Mutations in an antibody Fv against a Gemella YukD-family protein

The surface covered by this antibody Fv lay on a YukD-family type VII secretion protein from Gemella. It consisted of exposed strands, a neighboring helix and nearby loops, with charged side chains among hydrophobic ones. Every structure and binding outcome described here was computed, and none was measured.

Target sequence: MNTEYIDISLDFRKYIDKVVDIRVPNNMTVKELLKIIVESYGLPLEIKNPSIRVENFNVMLTGFSFLYSSQYVRNGSLLVVEKL

Starting Fv: VH: QVQLVQSGAEVKKPGSSVKVSCKASGGSFSSIGISWVRQAPGQGLEYLGWIETYLGTTKYNEKFKGRVTITADKSTSTAYMELSSLRSEDTAVYYCARGGGPAVIGDLALDYWGQGTMVTVSS VL: DVVMTQSPLSLPVTLGQPASISCRSSQSLVDSNGNTLLYWFQQRPGQSPRRLIYKVSNRASGVPDRFSGSGSGTDFTLKISRVEAEDVGVYYCMQLSLDISTFGQGTKLEIK

Structure prediction before any mutation:
């Protein structure tokens, strides 16, 4: 398990007009990340069975995936929220 | 609304310790962390350290190394800062603020502050 | 340690006039993603600090548009286009760090 902090962007625009730039540990699951961000930013969204897509690579991560599980999730990545 | 509520003022003798609490409410205690900042009377802001609550990682200002301990309790959404071996120059208002440190969420770094806790160290 | 230096330290201003506060860092504040981690805080008399500006130029929620931030690299500026009585207080710049963040000395803004 490779624990390090990465700088990424989360794109919520499918649901709300918001893109956030964040620095997070990579040993976080997608579901945990989305819950933390929704809570921290006070977004009117509920996280149930989420998924994200890594832009430019068309790589999907499910809610149970760790951010470190994909080599395409790295500094500068844009993670598009596909499902909540 | 996110609120950070700190414990009440304290008067301490030199050589003792103080532990200040910071309870988050109205939002997530979350893994974005808590920073501690102090301000001596008539002086500027001085950063003490931070805790990131997802992994429990801490960092301390080297000036206070060995005297500052920062902890958190997720179950009560409360962070704590303990300063030991108190001296008169530690007299200050101690603030907690959300975020900071590794910049887990850089847009939210130090976006909410507690009301401050006055700690007076006198013989 | 990153040293943050503010100028001026005391800033008397006439109501309705502009004010400008400079902040210089001892090293670049640009991270590996191109974000510049420079922040501005306001502390009104007897109050906790509040965040005004994050990442050089972004106003925090509820901050009036008369406040603006600018700069790059090591040189940064907070401007108030028209000073109001409620703007009295001390203004701090801060660099955000993975280790320990540091503040400037503060600039006391007062109405003359």
């Amino acid at each position: 398990m490779n624990t390090e902090y990465i700088d990424i962007s989360l794109d919520f625009r499918k649901y709300i007009d918001k893109v956030v730039d964040i620095r997070v540990p990579n040993n976080m699951t997608v579901k945990e990340l989305l819950k933390i961000i929704v809570e921290s930013y006070g977004l009117p969204l509920e996280i149930k069975n989420p998924s994200i897509r890594v832009e430019n690579f068309n790589v999907m991560l499910t809610g149970f995936s760790f951010l470190y599980s994909s080599q395409y999730v790295r500094n500068g990545s844009l993670l598009v929220v596909e499902k909540l | 609304q996110v609120q950070l509520v700190q414990s009440g003022a304290e008067v301490k003798k030199p050589g003792s310790s103080v532990k200040v609490s910071c309870k988050a409410s109205g939002g997530s205690f979350s893994s974005i962390g808590i920073s501690w900042v102090r301000q001596a009377p008539g002086q500027g802001l001085e950063y003490l350290g931070w805790i990131e609550t997802y992994l429990g990682t801490t960092k301390y200002n080297e000036k206070f190394k060995g005297r500052v301990t920062i902890t958190a309790d997720k179950s009560t959404s409360t962070a704590y800062m303990e300063l030991s071996s108190l001296r008169s120059e530690d007299t200050a208002v101690y603030y907690c603020a959300r975020g900071g440190g590794p910049a887990v969420i850089g847009d939210l770094a130090l976006d909410y502050w507690g009301q401050g806790t006055m700690v007076t160290v006198s013989s | 340690d990153v040293v943050m230096t503010q100028s001026p330290l005391s800033l008397p201003v006439t109501l309705g006039q502009p004010a400008s506060i400079s902040c210089r860092s001892s090293q670049s504040l640009v991270d590996s993603n191109g974000n510049t981690l420079l922040y501005w805080f306001q502390q009104r008399p007897g109050q906790s600090p509040r965040r005004l500006i994050y990442k050089v130029s972004n106003r925090a929620s509820g901050v009036p548009d008369r406040f603006s931030g600018s700069g790059s690299g090591t040189d940064f500026t907070l401007k108030i286009s028209r000073v109001e009585a409620e703007d009295v207080g001390v203004y701090y710049c801060m660099q955000l760090s993975l280790d320990i963040s540091t503040f400037g000395q503060g600039t006391k803004l007062e109405i003359k």

Antibody residues are marked HC (heavy chain) or LC (light chain) and numbered sequentially along each chain; unmarked residues belong to the target. In the starting model, CDR-H3 placed HC Ile105 against Ile22, Ile37 and Tyr41, while HC Tyr54 met Asn27, Met28 and Glu32. The LC lay beside Asp7, Asp21 and Arg23. Each mutant was made from and compared with the reference, meaning the best design up to that point.

The first mutant was HC I32L + E52V. HC Ile32 in CDR-H1 had only grazed Ser40, and HC Glu52 in CDR-H2 had hydrogen-bonded to Tyr5. The pair gave a predicted gain and became the reference. HC Leu32 rested against Ser40, HC Val52 had no stable contact, and the backbone of LC Ser32 gained a hydrogen bond to Asp7. A closer fit to the helix may have helped, but the mutations were not tested separately.

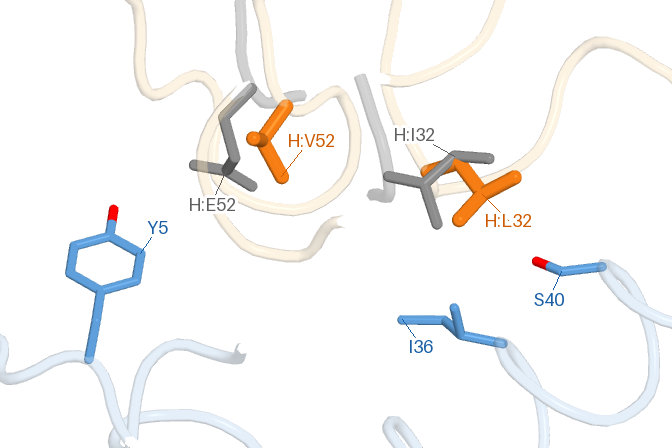
HC I32L + E52V with Tyr5, Ile36 and Ser40, showing old side chains in gray, new ones in orange and target residues in blue. Throughout, dashed lines are the polar contacts of just the one model drawn; a bond that most other predictions lack is treated as absent in the text.

HC L32G removed the side chain that lay against Ser40. This mutant scored far below the reference, and the model could not place it reliably on the target. Glycine probably gave up the packing and loosened CDR-H1.

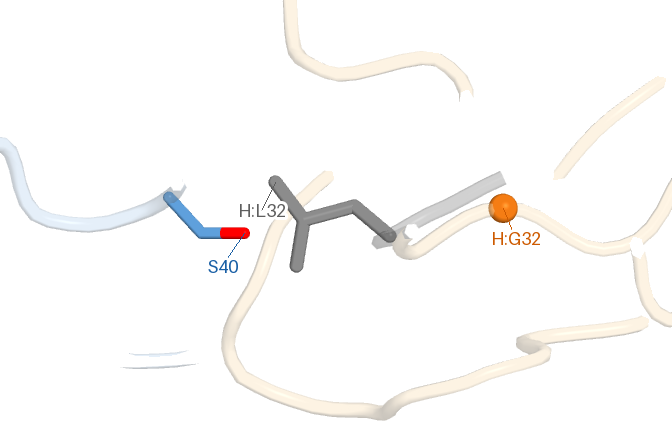
HC L32G beside Ser40.

HC L55Y + LC L98Q replaced two leucines, one in CDR-H2 touching Pro25 and one in CDR-L3 touching Tyr5 and Arg23. The result was a large predicted loss. No dependable arrangement emerged, so the bulk of tyrosine, the polarity of glutamine or both could have been responsible.

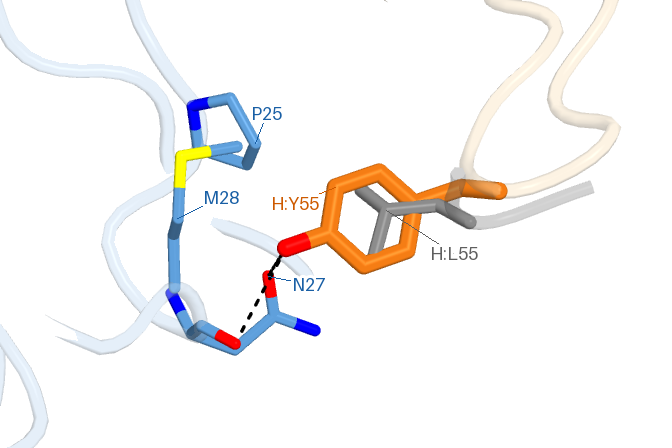
HC L55Y with Pro25, Asn27 and Met28.

HC L55H changed only the leucine on Pro25. The predicted effect was negative. Histidine reached both Pro25 and Asn27, while the LC Ser32 backbone bond to Asp7 disappeared. A polar ring may have suited the nonpolar face of proline less well than leucine did.

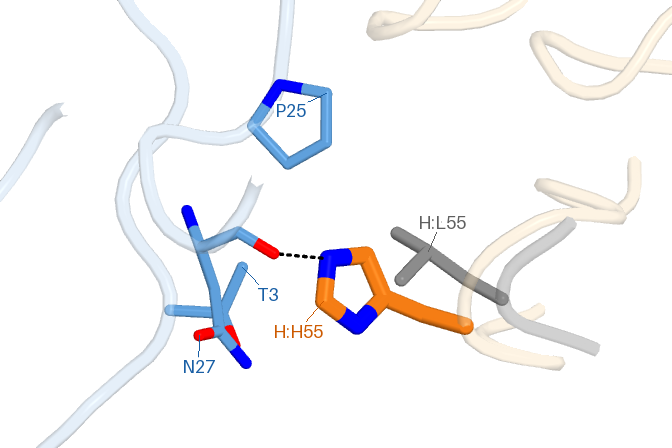
HC L55H with Thr3, Pro25 and Asn27.

HC I105Q put an amide where the CDR-H3 isoleucine had nestled among Ile22, Ile37 and Tyr41. By the model, this mutant was less likely to bind. Its position on the target was uncertain, plausibly because a hydrophobic patch offers little to replace the water that glutamine must shed.

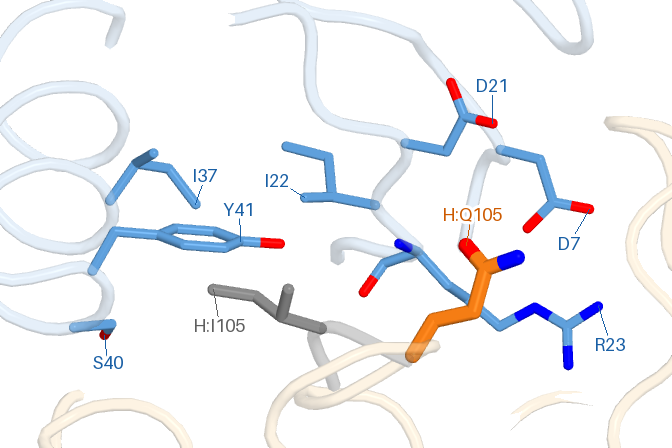
HC I105Q, overlaid on the earlier design's pose, with target residues including Ile22, Ile37 and Tyr41.

HC L32S exchanged the leucine on Ser40 for a small polar residue. A large predicted loss followed, with no well-defined complex. Together with the glycine result, this suggested that the position needed nonpolar bulk.

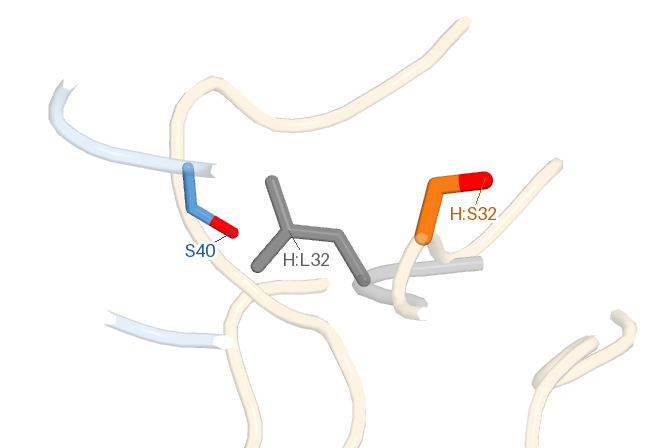
HC L32S near Ser40, overlaid on the earlier design's pose.

HC V104I + L110F enlarged two CDR-H3 residues. HC Val104 had shared a backbone-to-backbone hydrogen bond with Arg23, whereas HC Leu110 had no lasting target contact. The mutant scored about level with the reference and was not kept. HC Ile104 only brushed Arg23, Ile37 and Ser40, and HC Phe110 found no steady partner, so the added bulk apparently offered little.

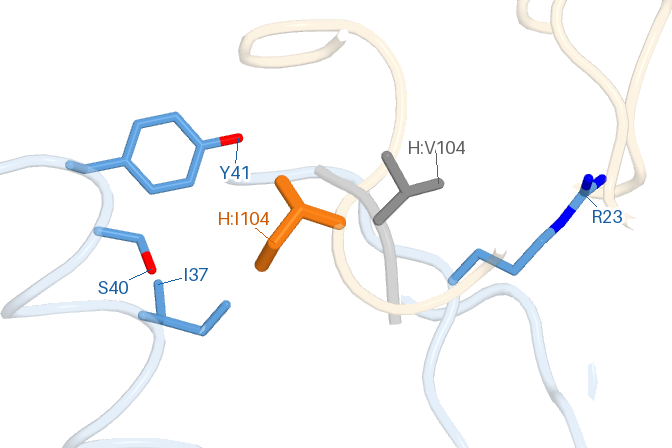
HC V104I with Arg23, Ile37, Ser40 and Tyr41.

LC N35I replaced a CDR-L1 asparagine that hydrogen-bonded to Asp21. It scored below the reference, and its docking was unresolved. An isoleucine side chain cannot donate that bond, which may have left the carboxylate with an unsuitable neighbor.

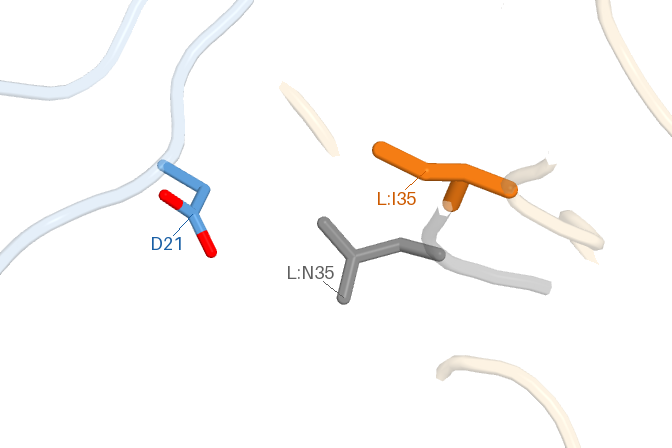
LC N35I beside Asp21.

HC S30T + LC N33K altered a CDR-H1 serine that skimmed Glu39 and Ser40, and a CDR-L1 asparagine that touched Asp7 and Asp21 and bonded to the Ile8 backbone. The predicted effect was negative. HC Thr30 had no stable contact. LC Lys33 lay against Asp7, Ile8 and Gly76 and hydrogen-bonded to Ser9 and the Gly76 backbone, while LC Ser32 lost its backbone bond to Asp7. The lysine formed no salt bridge despite the nearby acids, but the contacts did not clearly explain the loss.

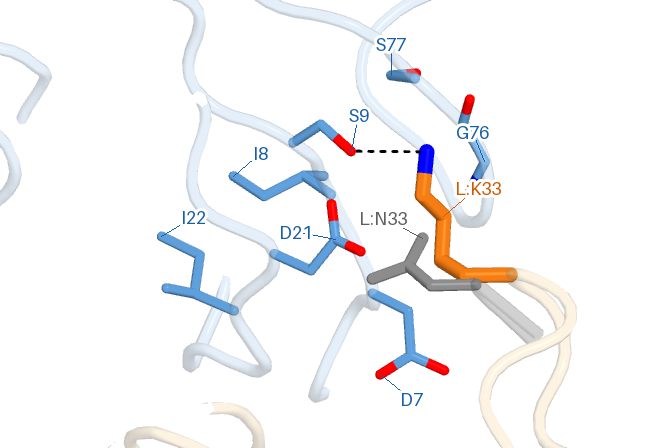
LC N33K with target residues including Asp7, Ile8, Ser9, Asp21 and Gly76.

HC L55M set an unbranched hydrophobic side chain in place of the leucine on Pro25. The model rated it less likely to bind. Methionine still touched Pro25 and HC Ser31 gained a hydrogen bond to Glu39, but the backbone bond between HC Val104 and Arg23 was lost. As with histidine, the cost may have come from a disturbance elsewhere in the interface.

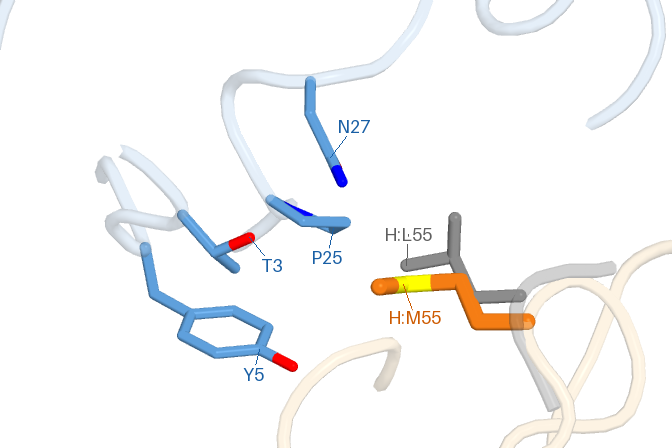
HC L55M with Thr3, Tyr5, Pro25 and Asn27.

HC D107V replaced a CDR-H3 aspartate that both leaned on Tyr41 and hydrogen-bonded to it. The mutant scored far below the reference and settled into no reliable orientation. Valine could not accept the side-chain bond, and its branching may also have distorted the loop.

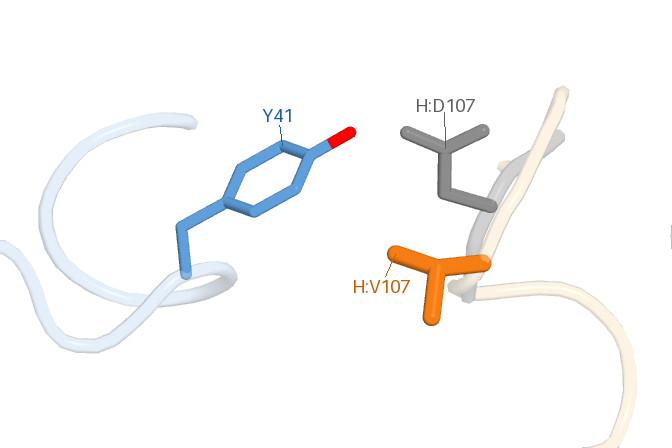
HC D107V near Tyr41, overlaid on the earlier design's pose.

HC A103I + G106F enlarged two small CDR-H3 residues. The alanine had lightly touched Tyr5, Arg23 and Pro25, and the glycine had just reached Asp21. The predicted effect was positive, and this mutant became the reference. HC Ile103 met Pro25, while HC Phe106 spread across Asp7, Asp21, Ile22 and Arg23 and formed a backbone-to-backbone bond with Asp21. In addition, HC Ile105 reached Val20, LC Asn33 bonded to the Asp7 backbone and LC Lys55 formed a salt bridge with Asp21. HC Asp107 lost its contacts with Tyr41, and LC Ser32 its bond to Asp7. Fuller coverage of the strands probably outweighed those losses, though neither mutation could be credited alone.

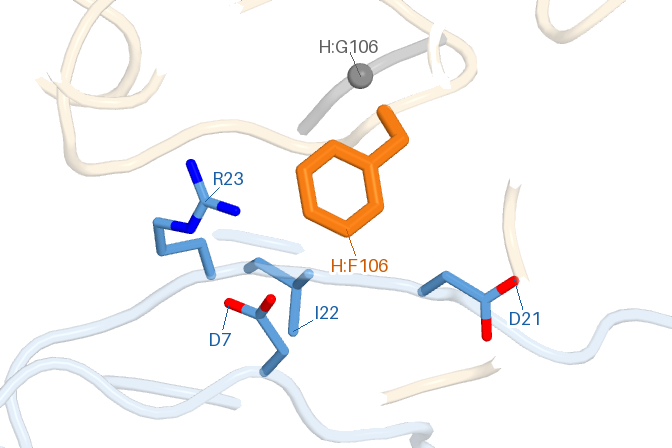
HC G106F with Asp7, Asp21, Ile22 and Arg23.

HC V52E restored the original glutamate where valine had made no steady contact. It gave a large predicted gain and was carried forward. The glutamate had no stable target contact either, but HC Tyr54 now lay against Pro25 and HC Arg98 bonded to the Ser40 backbone. The effect seemed indirect, perhaps through loop positioning. It also hinted that the first mutant had gained despite HC E52V, although the surrounding sequence had since changed.

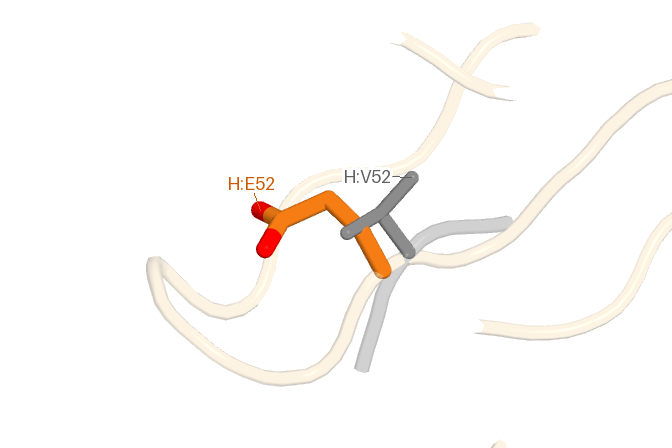
HC V52E, with no target residue near enough to be drawn.

HC V104Y + F106I changed the valine that touched Arg23 and paired with its backbone, along with the phenylalanine spanning Asp7, Asp21, Ile22 and Arg23. The outcome was a predicted loss. HC Tyr104 kept the valine's contacts, whereas HC Ile106 retained only the packing and backbone bond with Asp21. New hydrogen bonds from LC Ser32 to Asp7 and from LC Asn35 to Asp21 apparently did not compensate for the narrower coverage, though the tyrosine could also have carried a cost.

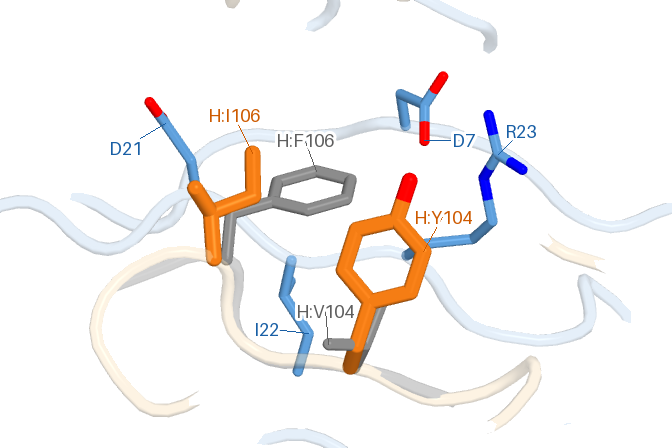
HC V104Y + F106I with Asp7, Asp21, Ile22 and Arg23.

HC P102I + F106I combined the same phenylalanine substitution with replacement of the CDR-H3 proline on Tyr5. By the model, this mutant was much less likely to bind. HC Ile102 still met Tyr5, and HC Ile106 kept the backbone bond but touched only Asp21 and Arg23. HC Ser28 engaged Glu39 and LC Ser32 bonded to Asp7, while HC Tyr54 left Pro25 and HC Ile105 left Val20. Losing the proline's rigidity may have compounded the loss of the aromatic ring.

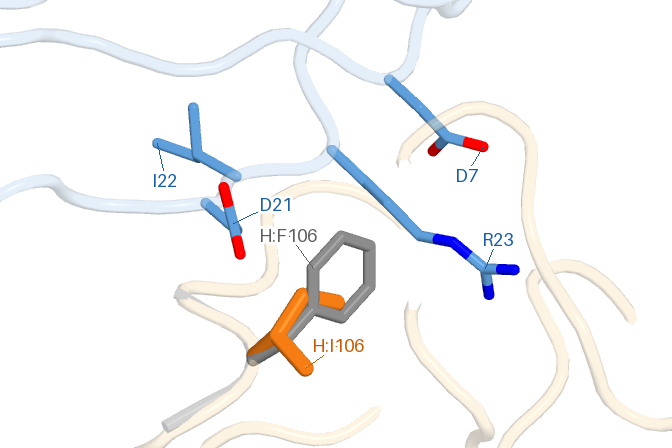
HC F106I with Asp7, Asp21, Ile22 and Arg23.

HC A109P introduced proline at a CDR-H3 position with no persistent target contact. It scored above the reference and replaced it. The proline also stayed off the target, but HC Asp107 regained its hydrogen bond to Tyr41 and LC Asp31 formed a salt bridge with Arg23. HC Leu55 left Pro25, and LC Asn33 lost its bonds to the Asp7 and Gly76 backbones. Proline restricts the backbone and may have held the loop in a favorable shape.

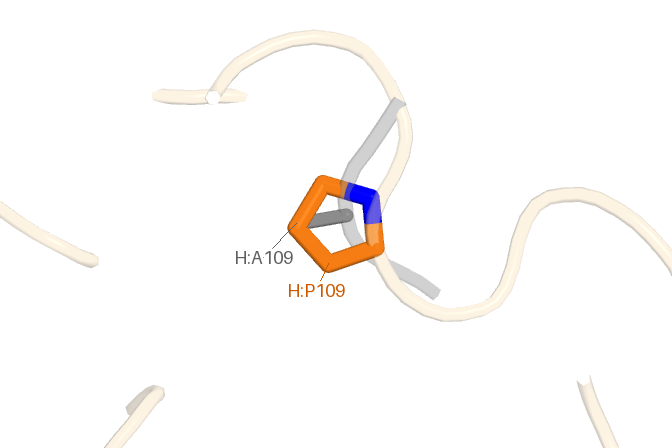
HC A109P, with no target residue near enough to be drawn.

HC F106L substituted leucine for the ring lying across Asp7, Asp21, Ile22 and Arg23. The predicted effect was negative. Leucine kept only the packing and backbone bond with Asp21. HC Leu55 returned to Pro25 and LC Ser32 bonded to Asp7, but the LC Asp31 salt bridge to Arg23 was lost. This single mutation suggested that the broad, flat ring mattered beyond hydrophobicity alone.

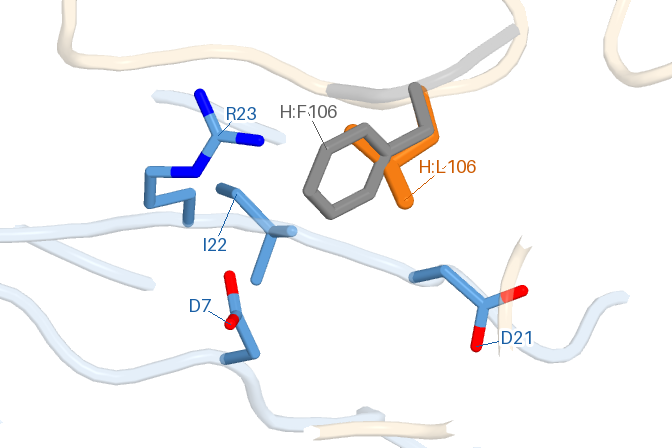
HC F106L with Asp7, Asp21, Ile22 and Arg23.

The best design overall carried HC I32L + A103I + G106F + A109P, with HC Glu52 restored and the LC unchanged. It scored far above the starting Fv, and its interface was predicted with confidence.

Final Fv: VH: QVQLVQSGAEVKKPGSSVKVSCKASGGSFSSLGISWVRQAPGQGLEYLGWIETYLGTTKYNEKFKGRVTITADKSTSTAYMELSSLRSEDTAVYYCARGGGPIVIFDLPLDYWGQGTMVTVSS VL: DVVMTQSPLSLPVTLGQPASISCRSSQSLVDSNGNTLLYWFQQRPGQSPRRLIYKVSNRASGVPDRFSGSGSGTDFTLKISRVEAEDVGVYYCMQLSLDISTFGQGTKLEIK

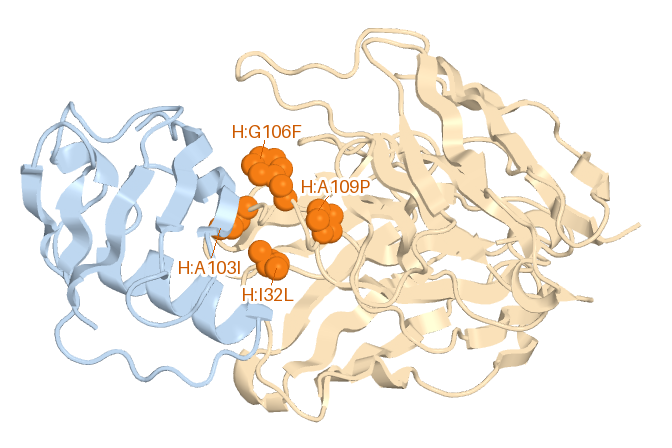
The whole final complex, with the target in pale blue, the Fv in pale orange and side chains that differ from the start as orange spheres.

Against this target, the predictions favored a CDR-H3 that paired with the exposed strand and covered the hydrophobic surface beside it. HC Val104 and HC Phe106 supplied backbone bonds to Arg23 and Asp21. The preferred side chains were an aromatic ring at HC 106 and an aliphatic group at HC 105 against Ile22, Ile37 and Tyr41, accompanied by HC Ile103 on Pro25. Along the helix, the model favored leucine at HC 32 against Ser40 and aspartate at HC 107 near Tyr41. HC Tyr54 and HC Leu108 also contacted the helix but were never varied. HC Glu52 and HC Pro109 were preferred without steady contacts of their own, and the acidic patch at Asp7 and Asp21 appeared best served by the neutral, polar LC Asn33 and LC Asn35.

The predictions argued against small residues at HC 32, a polar one at HC 105, aliphatic replacements at HC 106, and hydrophobic substitutes for HC Asp107 or LC Asn35. They also favored leaving HC Leu55 alone and, less certainly, HC Pro102 and LC Leu98, which were changed only alongside other mutations.